Substitutions in a nanobody modeled against a bacterial dodecin domain

The target was a bacterial dodecin domain-containing protein: MSVAKVIEISSESAKSFEDAVNSGIQQASKTVHGIRSAWVNGQQAIVDKDRVTRYRVDMKVSFVVD

The starting nanobody was: QVQLVESGGGLVQAGGSLRLACIASGRTSSILTVAWFRQAPGKEREFVAAINLIGGSTYYGESVKGRFTISRDNAKNTVYLQMNRLKPEDTAVYFCAASTRYLLNPSRPEDYSFWGQGTQVTVSS

The two are predicted to dock like this:
Amino acid sequence: MSVAKVIEISSESAKSFEDAVNSGIQQASKTVHGIRSAWVNGQQAIVDKDRVTRYRVDMKVSFVVD
Amino acid sequence: QVQLVESGGGLVQAGGSLRLACIASGRTSSILTVAWFRQAPGKEREFVAAINLIGGSTYYGESVKGRFTISRDNAKNTVYLQMNRLKPEDTAVYFCAASTRYLLNPSRPEDYSFWGQGTQVTVSS
């Protein structure tokens, strides 16, 4: 472990805000390695035709770069 | 703080190729996602392609998949869009856009804070 960094990730889910967090971290981990924590900065419901259709979260994700 | 300049547009015959470049300057180390959008007269802005600059994941709009390739040159802060087998319906102003976020759905224009002025691509039949 030599450097800890923080990036901001935008993720969304059709199921829930909780699923947006979990699946967003899983998806991001395929290219962003060493994820240690995520801070949820915001939550946004996406509305279409008077219905919530997606749940978006913005997260600050800390990870380690060697 | 980030400026984007597009280049490489022009007139080309159907079936031809063009390569667009998006050159970033300013605080470029904060950019994590770069995308191309296009807008034809009278139409809404359409997602074309995107690349996440950590890991290099690429994304394409359905209408260009298999014909266009997005890539980056790490040394020059430049993202390229190689456009092959161009069709008249590809005629549009092409815009480069950038976000400081790693976008897992990069197709939404509202997620991009920085935009170039656009470059015209015209495909004649």
């Amino acid at each position: 472990m030599s450097v800890a960094k923080v990036i901001e990730i935008s993720s969304e889910s059709a199921k829930s805000f909780e699923d947006a967090v979990n699946s967003g971290i899983q998806q991001a981990s395929k290219t962003v390695h060493g994820i240690r924590s995520a801070w949820v900065n915001g939550q946004q419901a996406i509305v279409d035709k008077d219905r919530v259709t997606r749940y978006r979260v913005d997260m600050k994700v800390s990870f380690v770069v060697d | 703080q980030v400026q984007l300049v597009e280049s490489g547009g022009g007139l080309v015959q159907a079936g031809g190729s063009l390569r667009l470049a998006c050159i970033a300057s300013g605080r470029t180390s904060s950019i994590l996602t770069v995308a191309w959008f296009r807008q034809a007269p009278g139409k809404e802005r359409e997602f074309v392609a995107a690349i996440n600059l950590i890991g290099g994941s690429t994304y394409y709009g359905e209408s260009v998949k298999g014909r266009f390739t997005i890539s980056r040159d790490n040394a020059k802060n430049t993202v390229y869009l190689q456009m092959n087998r161009l069709k008249p319906e590809d005629t549009a102003v092409y815009f480069c856009a950038a976000s400081t976020r790693y976008l897992l759905n990069p197709s939404r224009p509202e997620d991009y804070s920085f935009w170039g002025q656009g470059t015209q691509v015209t495909v004649s039949s």

The site centered on a target strand running from Ile7 to Glu12. Nearby lay a helix bearing Gly24, Gln27, Ala28 and Thr31, the loop residue Val32, and further strand residues Arg54, Arg56, Asp58 and Phe63. The nanobody, numbered sequentially along its chain, approached mainly through CDR3, where Tyr102 and Leu104 formed backbone hydrogen bonds with the target's Glu8 and Ser10. Its Leu32 in CDR1 and Ile54 in CDR2 rested against the target's Ile7.

All structures and binding effects here were computed, not measured. Each mutant was built on the best design so far, called the parent. Substitutions always refer to the nanobody.

Binding after changing arginine 108 to tyrosine in CDR3 was predicted to improve. The arginine had formed a salt bridge with the target's Glu12, but also sat near the like charge of its Arg54. Tyrosine hydrogen bonded to both and packed against Glu12 and Arg56. A neutral, polar ring probably suited this patch of mixed charges better than a cation did. This mutant became the parent.

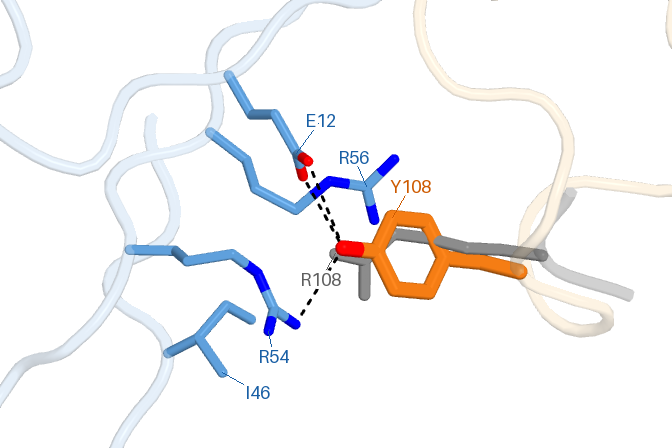
Arginine 108 to tyrosine near the target's Glu12, Arg54 and Arg56, with the old side chain gray, the new one orange and target residues blue. In every panel, a dashed line is a polar contact in that particular model; a bond that most other predictions lack is treated as absent in the text.

With tyrosine 102 changed to aspartate, predicted affinity was lower than the parent's. Besides pairing with the strand, the tyrosine had packed on the target's Ile9 and hydrogen bonded to Thr31. The mutant could not be placed reliably, so its contacts were unknown, but a short, charged side chain was plausibly a poor neighbor for isoleucine. Tyr102 stayed.

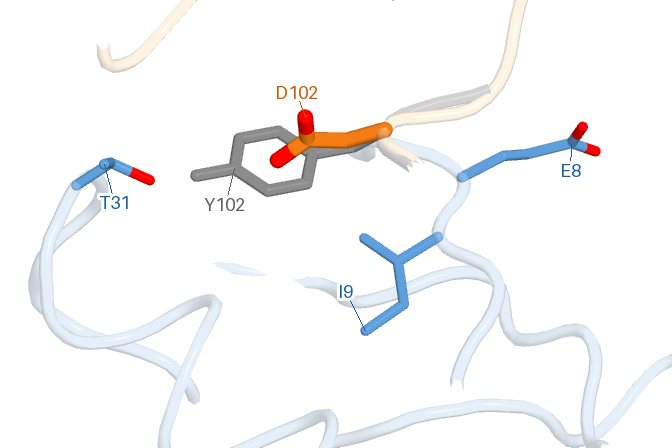
Tyrosine 102 to aspartate, with the target's Glu8, Ile9 and Thr31.

Changing aspartate 111 to tyrosine in CDR3 lowered the computed affinity. A salt bridge with the target's Arg56 gave way to packing on Ser10. The nanobody's Glu110 took over the pairing with Arg56, its Arg101 gained a hydrogen bond to Ser10, and its Asn105 switched from the side chain of Glu12 to the backbone. These adjustments apparently did not make up for the original ion pair, and Asp111 was retained.

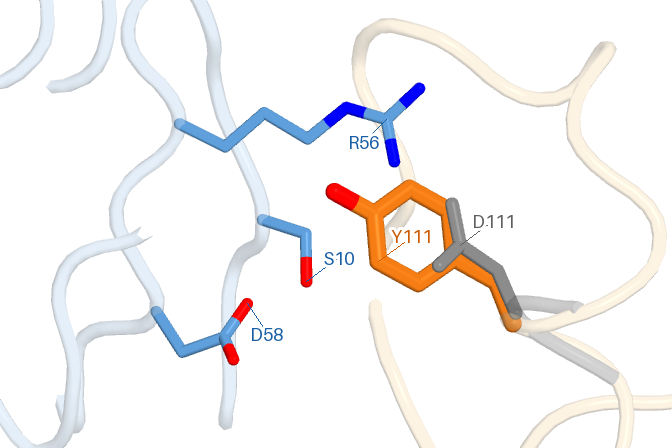
Aspartate 111 to tyrosine, with the target's Ser10, Arg56 and Asp58.

The mutant combining tyrosine 102 to asparagine with leucine 104 to valine was expected to bind far less tightly than the parent. Leu104 had reached between strand and helix, touching the target's Ile9, Ser11, Gly24 and Gln27. No dependable binding mode emerged. Shrinking both side chains may have removed too much packing, though their separate effects could not be told apart. Neither was kept.

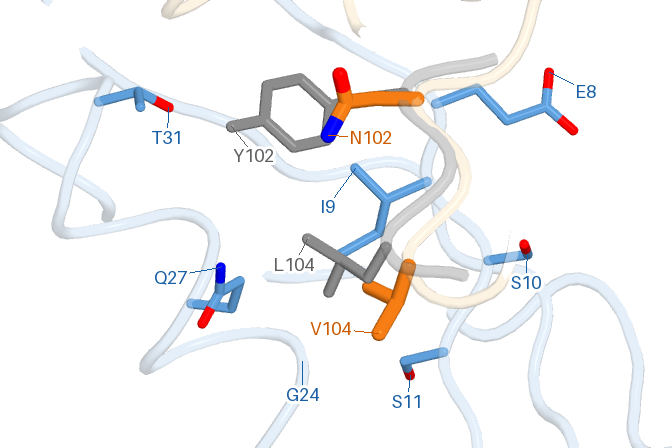
Tyrosine 102 to asparagine and leucine 104 to valine, with the target's Ile9, Ser11, Gly24, Gln27 and Thr31.

Modeled binding improved after asparagine 105 was changed to tyrosine in CDR3. Asparagine had touched only the target's Glu12, with which it shared a hydrogen bond. Tyrosine gave up that bond and lay across both Ser11 and Glu12. The broad ring seemed to be worth more here than one polar interaction, and it was carried forward.

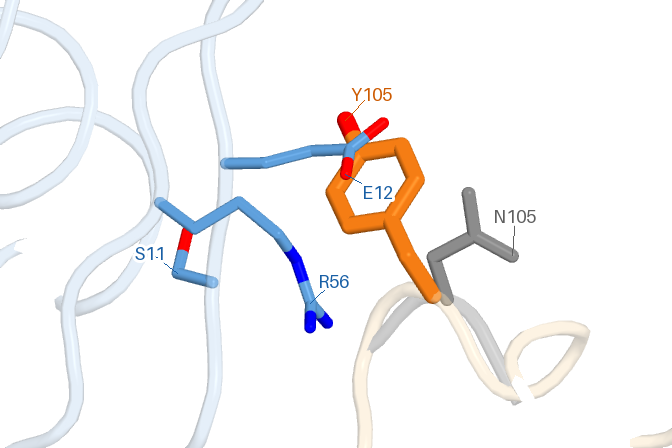
Asparagine 105 to tyrosine, with the target's Ser11, Glu12 and Arg56.

For tyrosine 105 to arginine, the predicted affinity fell below the parent's. Arginine formed a salt bridge with the target's Glu12 but no longer covered Ser11, and the nanobody's Tyr108 lost its packing on Arg56. An exposed ion pair competes with water, which may explain why it failed to repay the lost packing. The parent was unchanged.

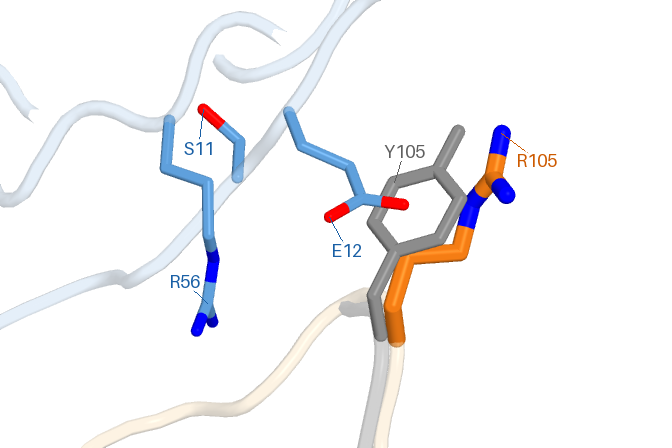
Tyrosine 105 to arginine, with the target's Ser11, Glu12 and Arg56.

Introducing tyrosine 102 to leucine together with leucine 104 to asparagine sharply lowered the predicted affinity. The backbone pairing survived. Leu102 packed on the target's Ile9 and Ala28, but lacked the tyrosine's contacts with Ile7, Thr31 and Val32. Asn104 hydrogen bonded to Ser11 and the Glu12 backbone while giving up Ile9, Gly24 and Gln27.

Elsewhere, the nanobody's Tyr105 and Tyr108 each lost some packing, and its Arg101 bonded to the target's Ser10 but came near the positive Arg56. New hydrogen bonds apparently could not replace the nonpolar fit, although neither substitution could be blamed alone. Both were dropped.

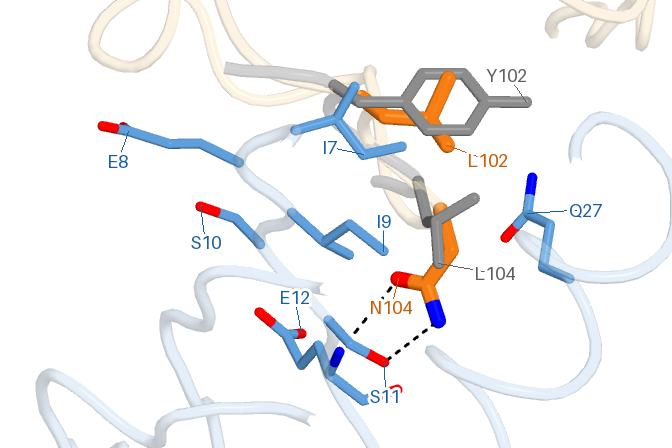
Tyrosine 102 to leucine and leucine 104 to asparagine, with the target's Ile7 through Glu12 and Gln27.

The mutant with isoleucine 54 changed to tyrosine in CDR2 was predicted to bind more tightly than the parent. Isoleucine had by then been touching the target's Ile7 and Thr31. Tyrosine left Ile7, kept Thr31 and reached Val32 and Phe63, a hydrophobic patch that probably favored the larger aromatic side chain. This became the new parent.

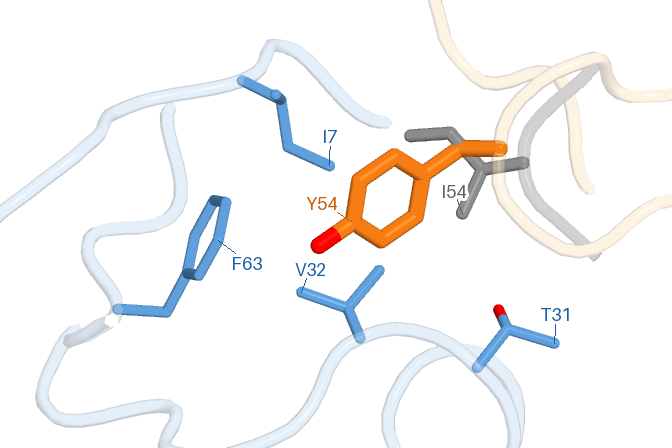
Isoleucine 54 to tyrosine, with the target's Ile7, Thr31, Val32 and Phe63.

Binding after changing leucine 104 to methionine was computed to be much weaker. Methionine preserved the backbone bond to the target's Ser10 and the packing on Ile9, Ser11 and Gln27. It added contacts with Ser10 and Ala28 but lost Gly24. Leucine's branched tip may have fitted better over the space left by that glycine, though the contacts hardly explained so large a drop. Leu104 remained.

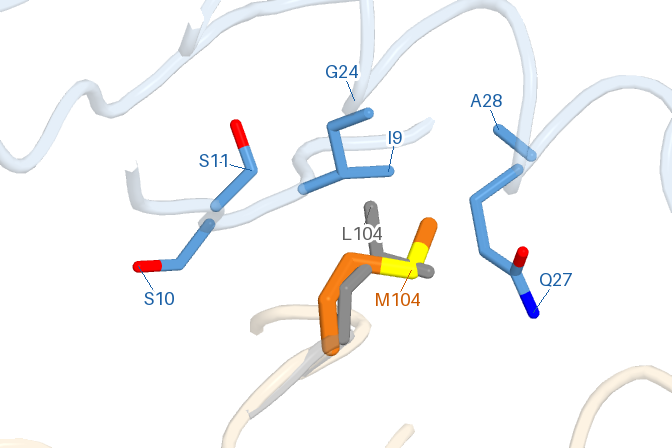
Leucine 104 to methionine, with the target's Ile9, Ser11, Gly24, Gln27 and Ala28.

With tyrosine 54 changed to phenylalanine and arginine 101 to lysine, predicted affinity was similar to the parent's. Phenylalanine covered the same target residues, Thr31, Val32 and Phe63, suggesting that the ring mattered more than its hydroxyl. Lysine, in CDR3, kept arginine's salt bridge to the target's Asp58 and added another to Glu8. With no clear gain from the pair, the parent stood.

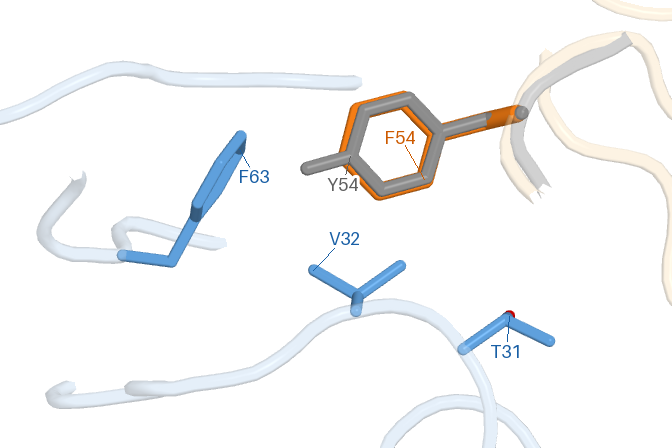
Tyrosine 54 to phenylalanine, with the target's Thr31, Val32 and Phe63.

Changing tyrosine 105 to aspartate greatly reduced the expected affinity, and the modeled complex was too uncertain to interpret. The substitution removed the ring from the target's Ser11 and Glu12 and would have put a negative charge beside that glutamate, so lost packing and repulsion were both plausible causes. It was discarded.

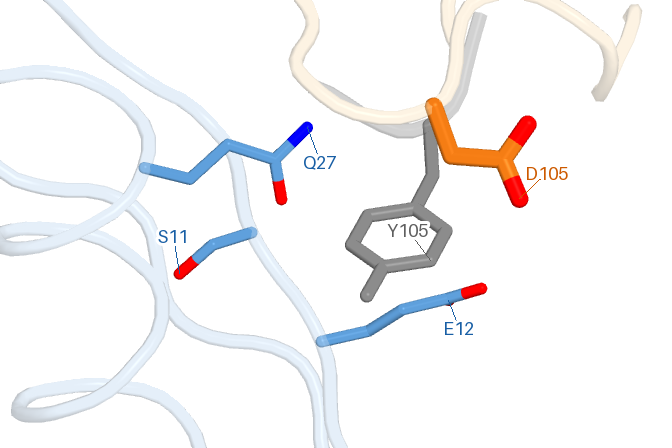
Tyrosine 105 to aspartate, with the target's Ser11, Glu12 and Gln27.

The tyrosine 102 to phenylalanine mutant was predicted to bind much less tightly than the parent. Phenylalanine kept the backbone pairing and packed on the target's Ile9, Thr31 and Val32, but lost the hydrogen bond to Thr31 and the contact with Ile7. A rigid ring here may have depended on its hydroxyl to sit well against the threonine. The tyrosine was kept.

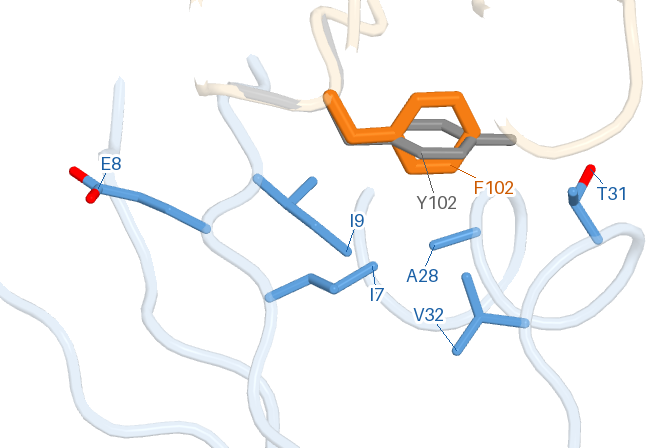
Tyrosine 102 to phenylalanine, with the target's Ile7, Ile9, Thr31 and Val32.

Predicted binding weakened after tyrosine 105 was returned to asparagine. The hydrogen bond to the target's Glu12 reappeared, but the packing on Ser11 vanished, and the nanobody's Tyr54 slipped off Thr31. This agreed with the earlier exchange in the opposite direction, and Tyr105 stayed.

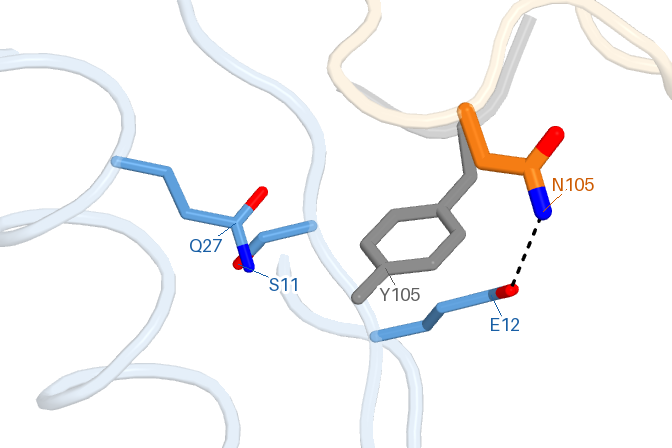
Tyrosine 105 to asparagine, with the target's Ser11, Glu12 and Gln27.

For glycine 55 to asparagine in CDR2 combined with tyrosine 105 to glutamine, computed affinity was far below the parent's. Asn55 packed on and hydrogen bonded to the target's Thr31, which glycine had only grazed. Gln105 still touched Ser11 and Glu12 and bonded to the latter's backbone. However, the nanobody's Tyr54 shifted from Phe63 to Ile7, and its Tyr108 lost packing on the target's Arg54. Those shifts, the missing ring or the loss of glycine's backbone freedom could each have contributed. Neither substitution was adopted.

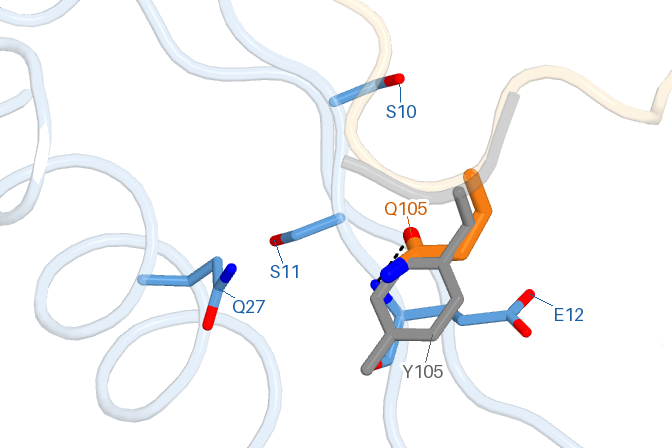
Tyrosine 105 to glutamine, with the target's Ser10, Ser11, Glu12 and Gln27.

Introducing arginine 101 to lysine along with tyrosine 102 to methionine raised the predicted affinity. Lysine kept the packing on the target's Glu8 and the salt bridge to Asp58, and now packed on Asp58 too. Methionine held the backbone pairing and touched Ile9 and Val32, without tyrosine's contacts to Ile7 and Thr31. The hydrogen bond to Thr31 was therefore dispensable in this setting, perhaps because a flexible chain could settle where a ring could not. The contacts did not clearly explain the gain, and neither substitution was tested alone. Both passed into the parent.

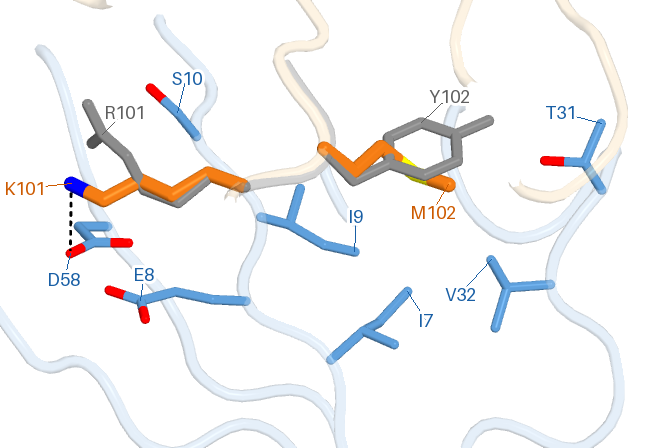
Arginine 101 to lysine and tyrosine 102 to methionine, with the target's Glu8, Ile9, Thr31, Val32 and Asp58.

The asparagine 52 to histidine mutant was expected to bind about as well as the parent. Neither side chain at this CDR2 position made lasting contact with the target, which probably explained the indifference. Asn52 was left in place.

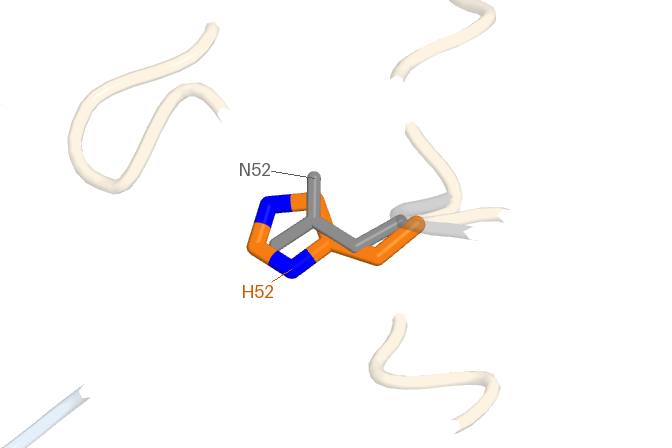
Asparagine 52 to histidine, with no target residue near enough to be drawn.

Binding after changing lysine 101 to phenylalanine and leucine 103 to threonine was predicted to be far weaker, and no trustworthy complex was obtained. Phenylalanine could not replace lysine's salt bridge with the target's Asp58. Leu103 had only brushed Ser10, but might have helped shape CDR3, so the cause remained open. The pair was rejected.

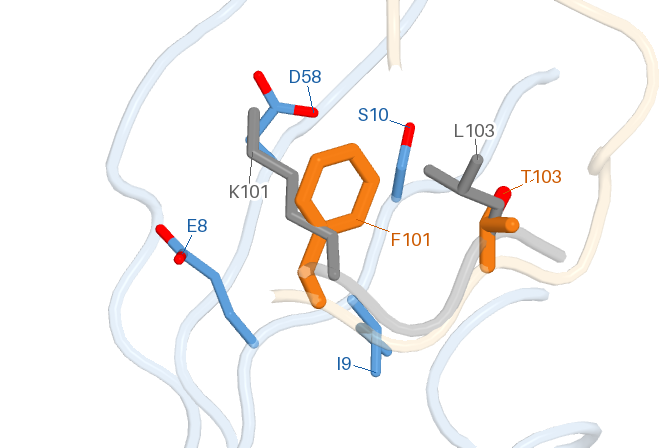
Lysine 101 to phenylalanine and leucine 103 to threonine, with the target's Glu8, Ile9, Ser10 and Asp58.

The best design overall carried isoleucine 54 to tyrosine, arginine 101 to lysine, tyrosine 102 to methionine, asparagine 105 to tyrosine and arginine 108 to tyrosine. It was predicted to bind far better than the starting nanobody, through a confidently modeled interface.

Its sequence was: QVQLVESGGGLVQAGGSLRLACIASGRTSSILTVAWFRQAPGKEREFVAAINLYGGSTYYGESVKGRFTISRDNAKNTVYLQMNRLKPEDTAVYFCAASTKMLLYPSYPEDYSFWGQGTQVTVSS

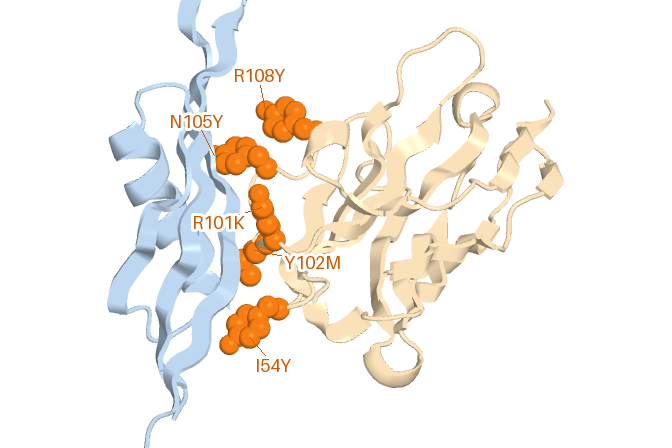
The whole final complex, with the target pale blue, the nanobody pale orange and side chains that differ from the start as orange spheres.

The predictions favored a CDR3 that paired its backbone with the target's Glu8 and Ser10 through positions 102 and 104. Leucine was preferred at 104, against Ile9, Gly24 and Gln27. Position 102 did best with methionine over Ile9 and Val32, alongside Lys101, and otherwise with tyrosine. Around this core, the models favored a positive side chain at 101 for the target's Asp58, aspartate at 111 for its Arg56, tyrosine at 105 across Ser11 and Glu12, and tyrosine at 108 among Glu12, Arg54 and Arg56. An aromatic ring at nanobody position 54 suited the target's Val32 and Phe63, while the nanobody's Leu32 covered Ile7.

The predictions argued against short polar side chains at 102, 104 and 105, either charge at 105, and giving up the salt bridges at 101 and 111. Even the conservative choices of phenylalanine at 102 and methionine at 104 were strongly disfavored, so this site appeared to require the right shape as well as hydrophobic surface.